# Designing a minibinder against GldH

The target was the gliding motility lipoprotein GldH from Bacteroidota.

Target sequence: MNDQKRLINGIISILNVNLILTAKLMKLRSISYTFIFLMLIVGFSACNNQHYFEQNKEIKAEKWSSNDRKTFQIDILDTNSLFNFYLNVRNTNEYPYANLYIFIESVFPDSAIARDTLELQLANMEGKWLGSGYGRYKYNSFILRKGMRFVQTGSYSFTLEQGMRQDSLIGISDVGIKLSYDDDK

Starting binder sequence: MEDLDYLKEYIKEKGASYEEAKDIARKFADEKGLQVLFLGDLEGNLIVNFKKPDGEELELKIKF

Modelled complex:
């Protein structure tokens, strides 16, 4: 029984497809330098894109069914680097609770399975949303494990489902995972 | 951080149960303006992950 949680602590694998956008080379000389300068200023604000994998999945109608499981598959080729594993959640103002339980099931390349229950705090005791954003959406990124190293290459599968004991949980619009390098490049 | 060491010792000295430890850590996070996530490890210990508004991430492990 305890072996399930050690698998979460030890290992996570990467993505493939989404994917380093092979940037098509734009012909910058044909574009106004004023426009390019403005885009560069905006781009500096978002210059850290050093994650190995990030995928978010929309929850249809912002109603997360108790049997709606969101699965993420990551292919890991790097067993030497350290990674940080994050859980992404976007809630709406209609979410009726301060916390959110999520079940996560991890399937490893050797077919071992680990299951865990996560409790996320989305609002403080005064009912103020802790996620960022103006308007109806609040963006939350929770660290699950910092500085982990994968010991196996191969395909990993992570499945999220809500654990709030409701057939249809309102107010969650997206869930996802992110894997980023722990070293700062 | 030094506050996490104090929190851990307070929980230990109080003899808090798993659920009491979560309640104590939740109040600590609320007082400090931190995001908090709870999970259990394979040995039944409580892992508490805090995140400051500036993005700093802190982990506390409480053994039972």
């Amino acid at each position: 029984m305890n072996d399930q949680k050690r698998l979460i602590n030890g290992i996570i694998s990467i993505l493939n497809v989404n994917l380093i956008l092979t940037a098509k080379l734009m012909k910058l000389r044909s574009i106004s330098y004023t426009f390019i300068f403005l885009m560069l200023i905006v781009g500096f604000s978002a210059c850290n894109n050093q994650h190995y994998f990030e995928q978010n999945k929309e929850i249809k109608a912002e109603k997360w069914s108790s049997n709606d499981r969101k699965t993420f598959q990551i292919d890991i080729l790097d067993t030497n680097s350290l990674f940080n594993f994050y859980l992404n959640v976007r809630n709406t103002n209609e979410y009726p609770y301060a916390n959110l339980y999520i079940f996560i099931e991890s399937v490893f390349p050797d077919s071992a399975i680990a299951r865990d229950t996560l409790e996320l705090q989305l609002a403080n005791m005064e009912g103020k949303w802790l996620g960022s954003g103006y308007g109806r959406y609040k963006y939350n990124s929770f660290i699950l494990r910092k500085g982990m190293r994968f010991v196996q290459t191969g395909s990993y599968s992570f499945t999220l489902e809500q654990g709030m004991r409701q057939d249809s949980l309102i107010g969650i619009s997206d869930v996802g995972i992110k894997l980023s390098y722990d070293d700062d490049k | 951080m030094e506050d996490l060491d104090y929190l851990k010792e307070y929980i230990k000295e109080k003899g808090a149960s798993y659920e009491e430890a979560k309640d104590i850590a939740r109040k600590f996070a609320d007082e400090k303006g931190l995001q908090v996530l709870f999970l259990g490890d394979l040995e039944g210990n409580l892992i508490v992950n805090f995140k400051k508004p500036d993005g700093e991430e802190l982990e506390l492990k409480i053994k039972f």

All structures and binding effects described here were computed, not measured.

Design 1. Here's what R26->Y did to the starting binder: it sharply lowered predicted affinity. From the binder's second helix, R26 had formed a salt bridge with target E119, while hydrogen bonding to and resting against target Q121. With tyrosine, no reliable binding arrangement emerged. Tyrosine can donate a hydrogen bond but has no positive charge, so losing the pairing with E119 was a likely cause. The starting design remained the incumbent, the best so far.

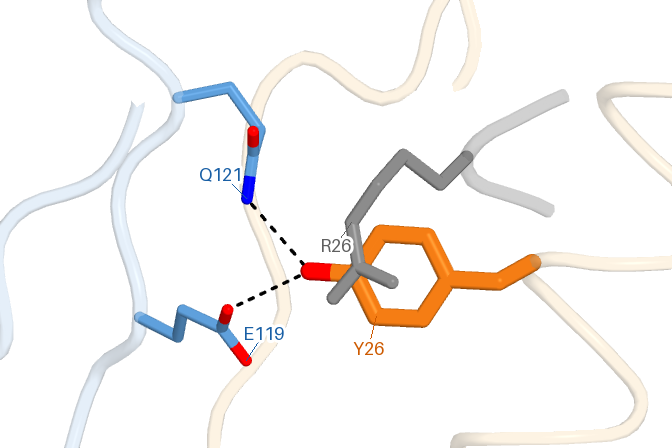
R26->Y beside target E119 and Q121, with the old side chain in gray, the new one in orange and target residues in blue. Dashes in these pictures mark polar contacts in a single prediction; the text counts only contacts that most of the models share.

Design 2. The substitutions L37->A/D41->M, both in the binder's first strand, rendered it far less sticky toward the target in the prediction. L37 had nestled against target L120, F142 and L144, whereas D41 had no consistent partner. The variant could not be placed with confidence. Alanine would leave much of that hydrophobic patch uncovered, although this design could not separate the effects of the two substitutions. Neither was kept.

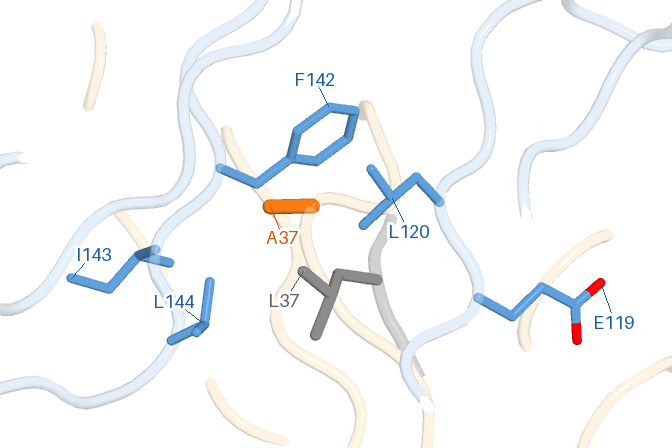
L37->A overlaid on the earlier design's pose, with target E119, L120, F142, I143 and L144.

Design 3. After E57->D, in the third strand, the binder was predicted to hold the target about as tightly as the incumbent did. Glutamate had made a salt bridge with target K146, hydrogen bonded to target Y86, and lain against Y86 and I143. The shorter aspartate kept only the I143 contact. Meanwhile, binder Q35 gained a hydrogen bond to the backbone of target Q121 and contact with F142. Either those gains offset the losses, or glutamate's polar contacts were worth little. E57 stayed.

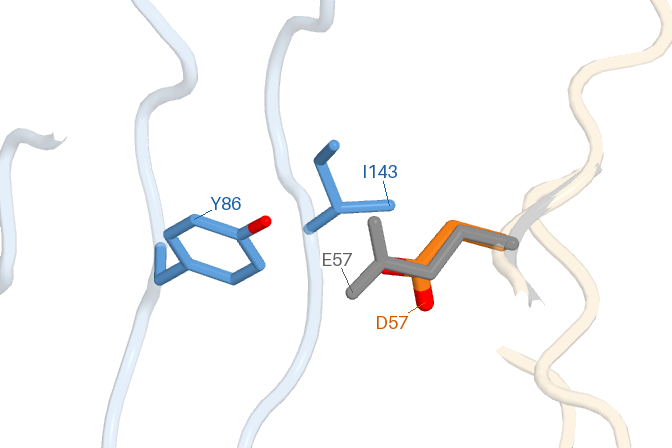
E57->D with target Y86 and I143, the earlier binder overlaid on the variant's pose.

Design 4. Carrying D41->Y, the binder was expected to attach much less firmly. The aspartate in the first strand had made no lasting contact with the target, and the variant had no dependable placement, so the contacts did not explain the drop. The substitution was discarded, but it showed that position 41 could matter by itself, a reason not to blame design 2 entirely on the missing leucine.

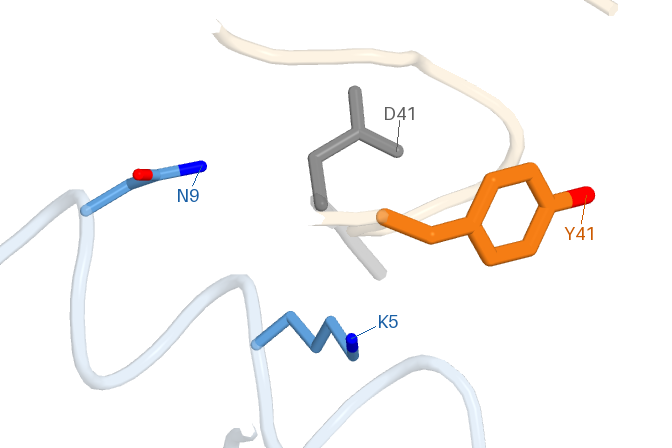
D41->Y overlaid on the earlier design's pose, with target K5 and N9.

Design 5. Modelled binding after G40->L/L42->K deteriorated severely. Binder G40, in the first strand, had only grazed target D116 and T117, and L42, in a loop, had no regular contact. How the variant would sit on the target was uncertain. Replacing glycine restricts the backbone, and exchanging leucine for lysine puts a charge where a hydrophobic group was. Either might have disturbed the binder's shape, and both were dropped.

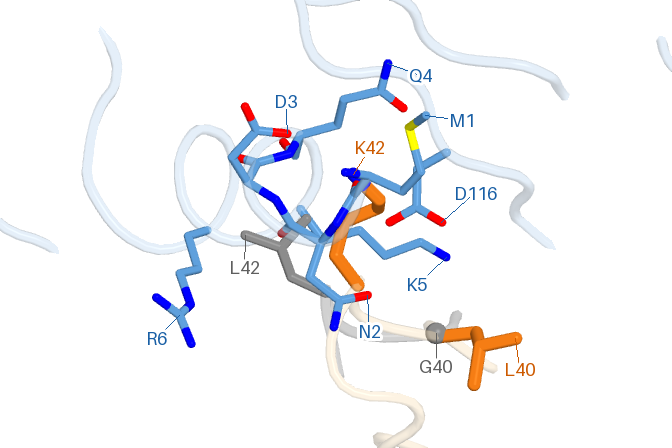
G40->L/L42->K overlaid on the earlier design's pose, with target M1 through R6 and D116.

Design 6. For predicted binding to the target, E57->Y was highly beneficial. This third-strand position gave up its salt bridge with target K146 and its hydrogen bond to Y86, kept its contact with I143, and gained a hydrogen bond to the backbone of target S141. Binder K27 now leaned on target M125, and binder Q35 engaged target Q121 and F142. Those Q35 contacts had also appeared with aspartate, without any net benefit, so the likelier explanation was tyrosine itself: a broad ring to lay against I143 and a hydroxyl able to reach the backbone. This design became the incumbent.

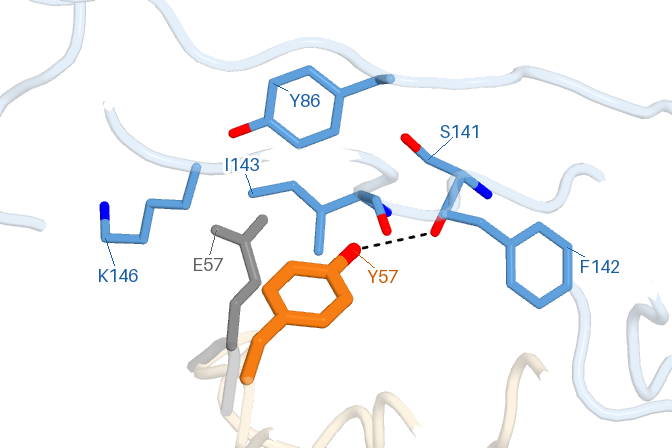
E57->Y with target Y86, S141, F142, I143 and K146.

Design 7. The substitution L39->Q lowered computed affinity steeply. In the first strand, leucine had rested on target L118. With glutamine, the binder adopted a different pose, in which the new side chain touched target Y97 and M164 and hydrogen bonded to Q166. A polar amide probably suited L118 poorly, and the new contacts evidently did not make up for leaving the original arrangement. L39 was retained.

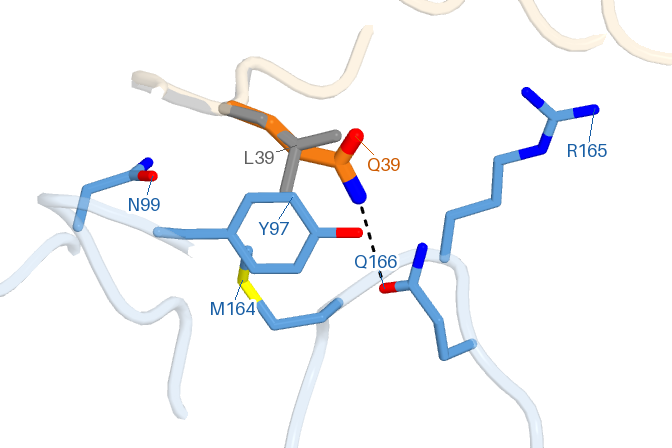
L39->Q with target Y97, M164 and Q166, the earlier binder overlaid on the variant's pose.

Design 8. In the model, F38->R made the binder much less sticky toward the target. F38 had joined the first strand to target E119 through a hydrogen bond between their backbones, and had also pressed against that residue. Arginine might seem a natural partner for glutamate, yet no convincing complex resulted. Binder K22 and R26 already paired with E119, so another positive charge may have added little while sacrificing a ring that supported the strand. The incumbent stood.

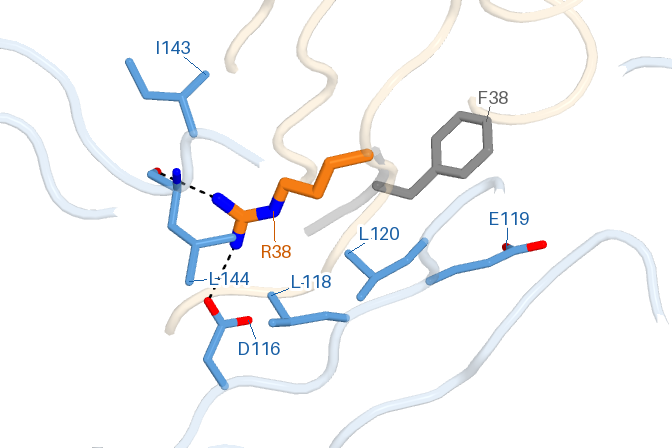
F38->R with target D116, L118, E119, L120, I143 and L144.

Design 9. After K27->E, in the second helix, the binder's predicted grip was about as tight as the incumbent's. Lysine and glutamate both lay against target M125. That contact survived a reversal of charge, suggesting that it relied on the short hydrocarbon stretch the two side chains share. The substitution was not carried forward.

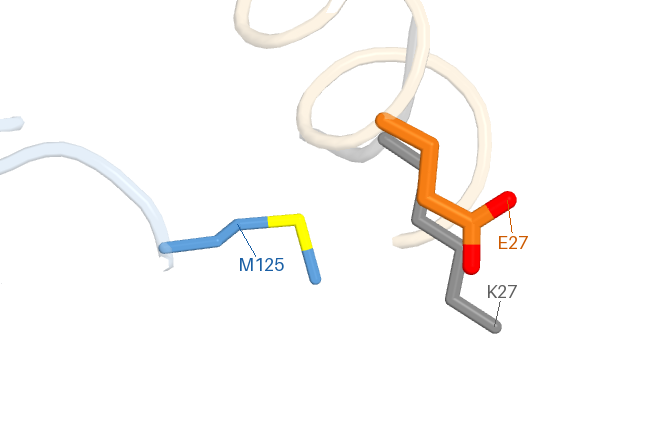
K27->E beside target M125.

Design 10. With D30->E/Y57->F, the binder was predicted to attach far less firmly. D30, in the second helix, had touched target M125 and hydrogen bonded to its backbone, while binder Y57 had touched target I143 and bonded to the backbone of S141. The variant's position was unresolved. Lengthening the acid could have spoiled its geometry, and phenylalanine lacks tyrosine's hydrogen-bonding hydroxyl. Either conservative change might have been responsible, and neither was adopted.

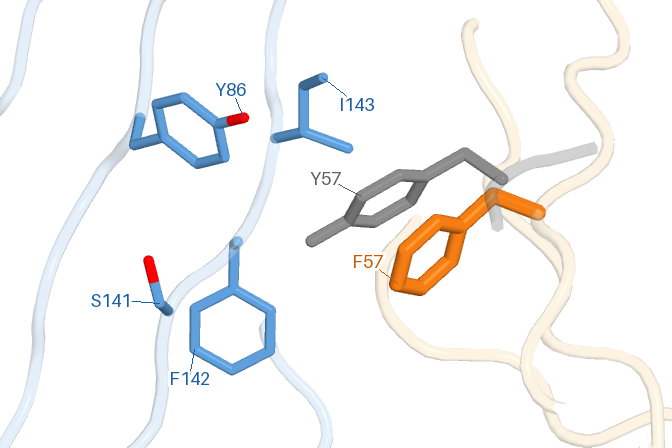
Y57->F with target Y86, S141, F142 and I143.

Design 11. Computed binding after G40->R deteriorated greatly. Like glycine, arginine only skimmed target D116 and T117, but contacts shifted elsewhere. Binder R26, L39 and N49 gained contacts with target Q121, D116 and L144, respectively, while binder Q35 lost its hydrogen bonds to target Q121 and N140 and its contact with L130. A large side chain here may have nudged the first strand out of its preferred position, which would also fit design 5. Glycine stayed.

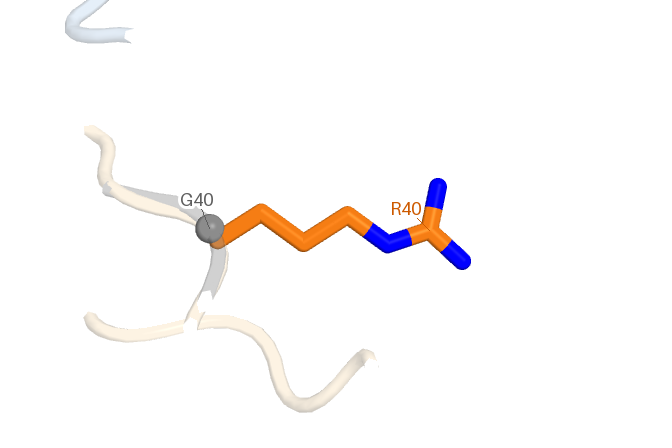
G40->R, with no target residue near enough to be drawn.

Design 12. For binding to the target, L34->M was predicted to be beneficial. In the loop before the first strand, leucine had brushed target Q121, and methionine made similarly faint contact with target L130. Methionine is unbranched and more flexible, but such marginal contacts offered no clear explanation for the gain. The substitution joined Y57 in a new incumbent.

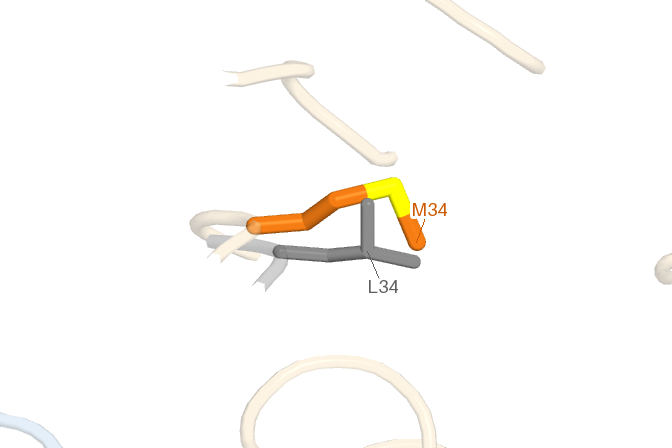
L34->M, with no target residue within drawing distance.

Design 13. Here's what L37->Y did: it reduced predicted affinity. Tyrosine kept leucine's contacts with target L120 and F142, traded L144 for I143, and hydrogen bonded to the I143 backbone. Binder R26 also gained a hydrogen bond to target Q121. However, binder N49 lost its hydrogen bond and packing with I143, and binder Y57 lost contact with target Y86. The larger ring seemed to win its new interactions at its neighbors' expense, so leucine was kept.

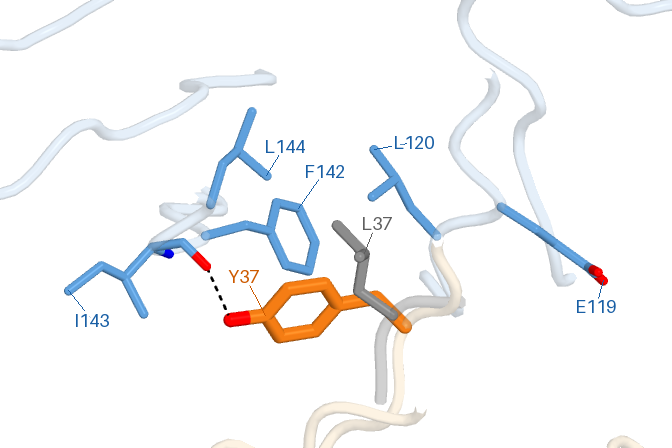
L37->Y with target L120, F142, I143 and L144, the earlier binder overlaid on the variant's pose.

Design 14. Together, M34->Y/V36->A rendered the modelled binder stickier toward the target. In the loop, tyrosine lightly touched target Q121 as well as L130. In the first strand, alanine gave up valine's packing against Q121 but preserved the pairing of their backbones, and its own backbone made further hydrogen-bond contact with that residue. Binder D30 gained a hydrogen bond to Q121 and contact with target N124, and binder N49 bonded to the backbone of target L144, although binder K27 left target M125. A smaller residue at 36 may have let Q121 settle among polar partners, but neither substitution was tested alone. Both passed into the new incumbent.

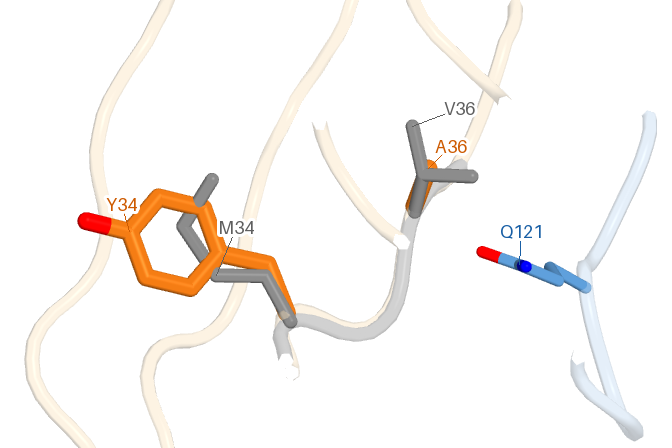
M34->Y/V36->A beside target Q121.

Design 15. Carrying D30->H/A36->I, the binder was expected to attach far more weakly. Binder D30 had engaged target Q121, N124 and M125 from the helix, while A36 held Q121 from the strand. No trustworthy pose was found for the variant. Histidine removed the carboxylate, and isoleucine put branched bulk back beside Q121, so either could have disrupted this polar network. The incumbent was unchanged.

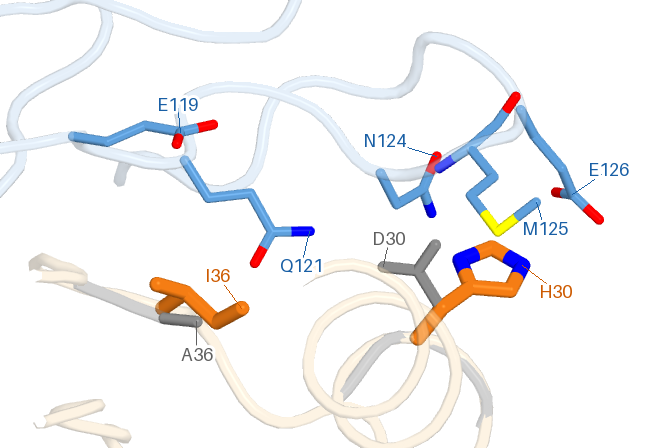
D30->H/A36->I overlaid on the earlier design's pose, with target E119, Q121, N124, M125 and E126.

Design 16. Predicted binding after A36->Q deteriorated. Glutamine preserved the strand's hydrogen bonds to target Q121 and added packing against it, but binder D30 lost its hydrogen bond to Q121 and its contact with target N124. Those D30 contacts had also been absent with valine at 36, supporting the idea that a larger side chain here got in their way. Alanine was retained.

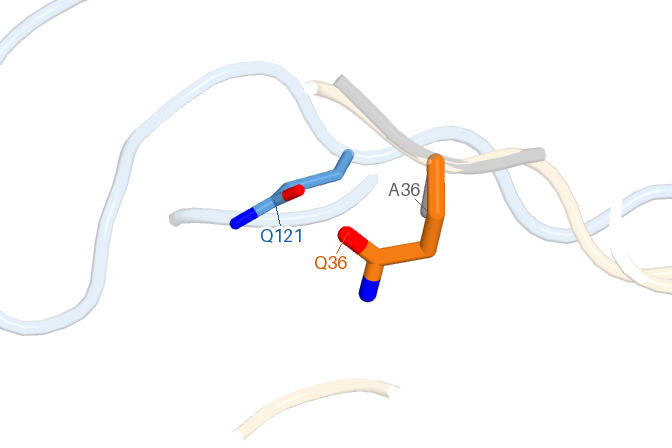
A36->Q beside target Q121.

The best overall was design 14, which carried L34->Y/V36->A/E57->Y relative to the start. It was predicted to bind far better than the starting design, and its interface was modelled with confidence.

Final binder sequence: MEDLDYLKEYIKEKGASYEEAKDIARKFADEKGYQALFLGDLEGNLIVNFKKPDGEYLELKIKF

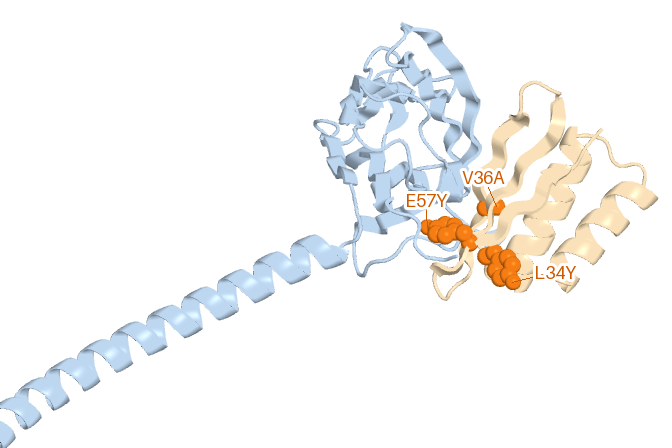
The whole final complex, with the target in pale blue, the binder in pale orange and the side chains changed by L34->Y/V36->A/E57->Y as orange spheres.

The predictions favored a binder whose first strand paired with the GldH backbone, through binder A36 and F38 opposite target Q121 and E119. Along that strand, they preferred a small side chain at 36, leucine at 37 for target L120, F142 and L144, phenylalanine at 38, and leucine at 39 for target L118. Binder Q35 added polar contacts with target Q121 and N140. From the helix, positively charged K22 and R26 met target E119, while D30 offered a short acid to target Q121 and the M125 backbone. Binder N49, K51 and Y57 hydrogen bonded to the target backbone between S141 and L144, with tyrosine at 57 giving the largest predicted gain.

The predictions allowed latitude at binder positions 27 and 34. They argued against tyrosine at 26, 37 or 41, glutamine at 36 or 39, and arginine at 38 or 40, and they showed little reward for adding a contact that displaced those of neighboring residues.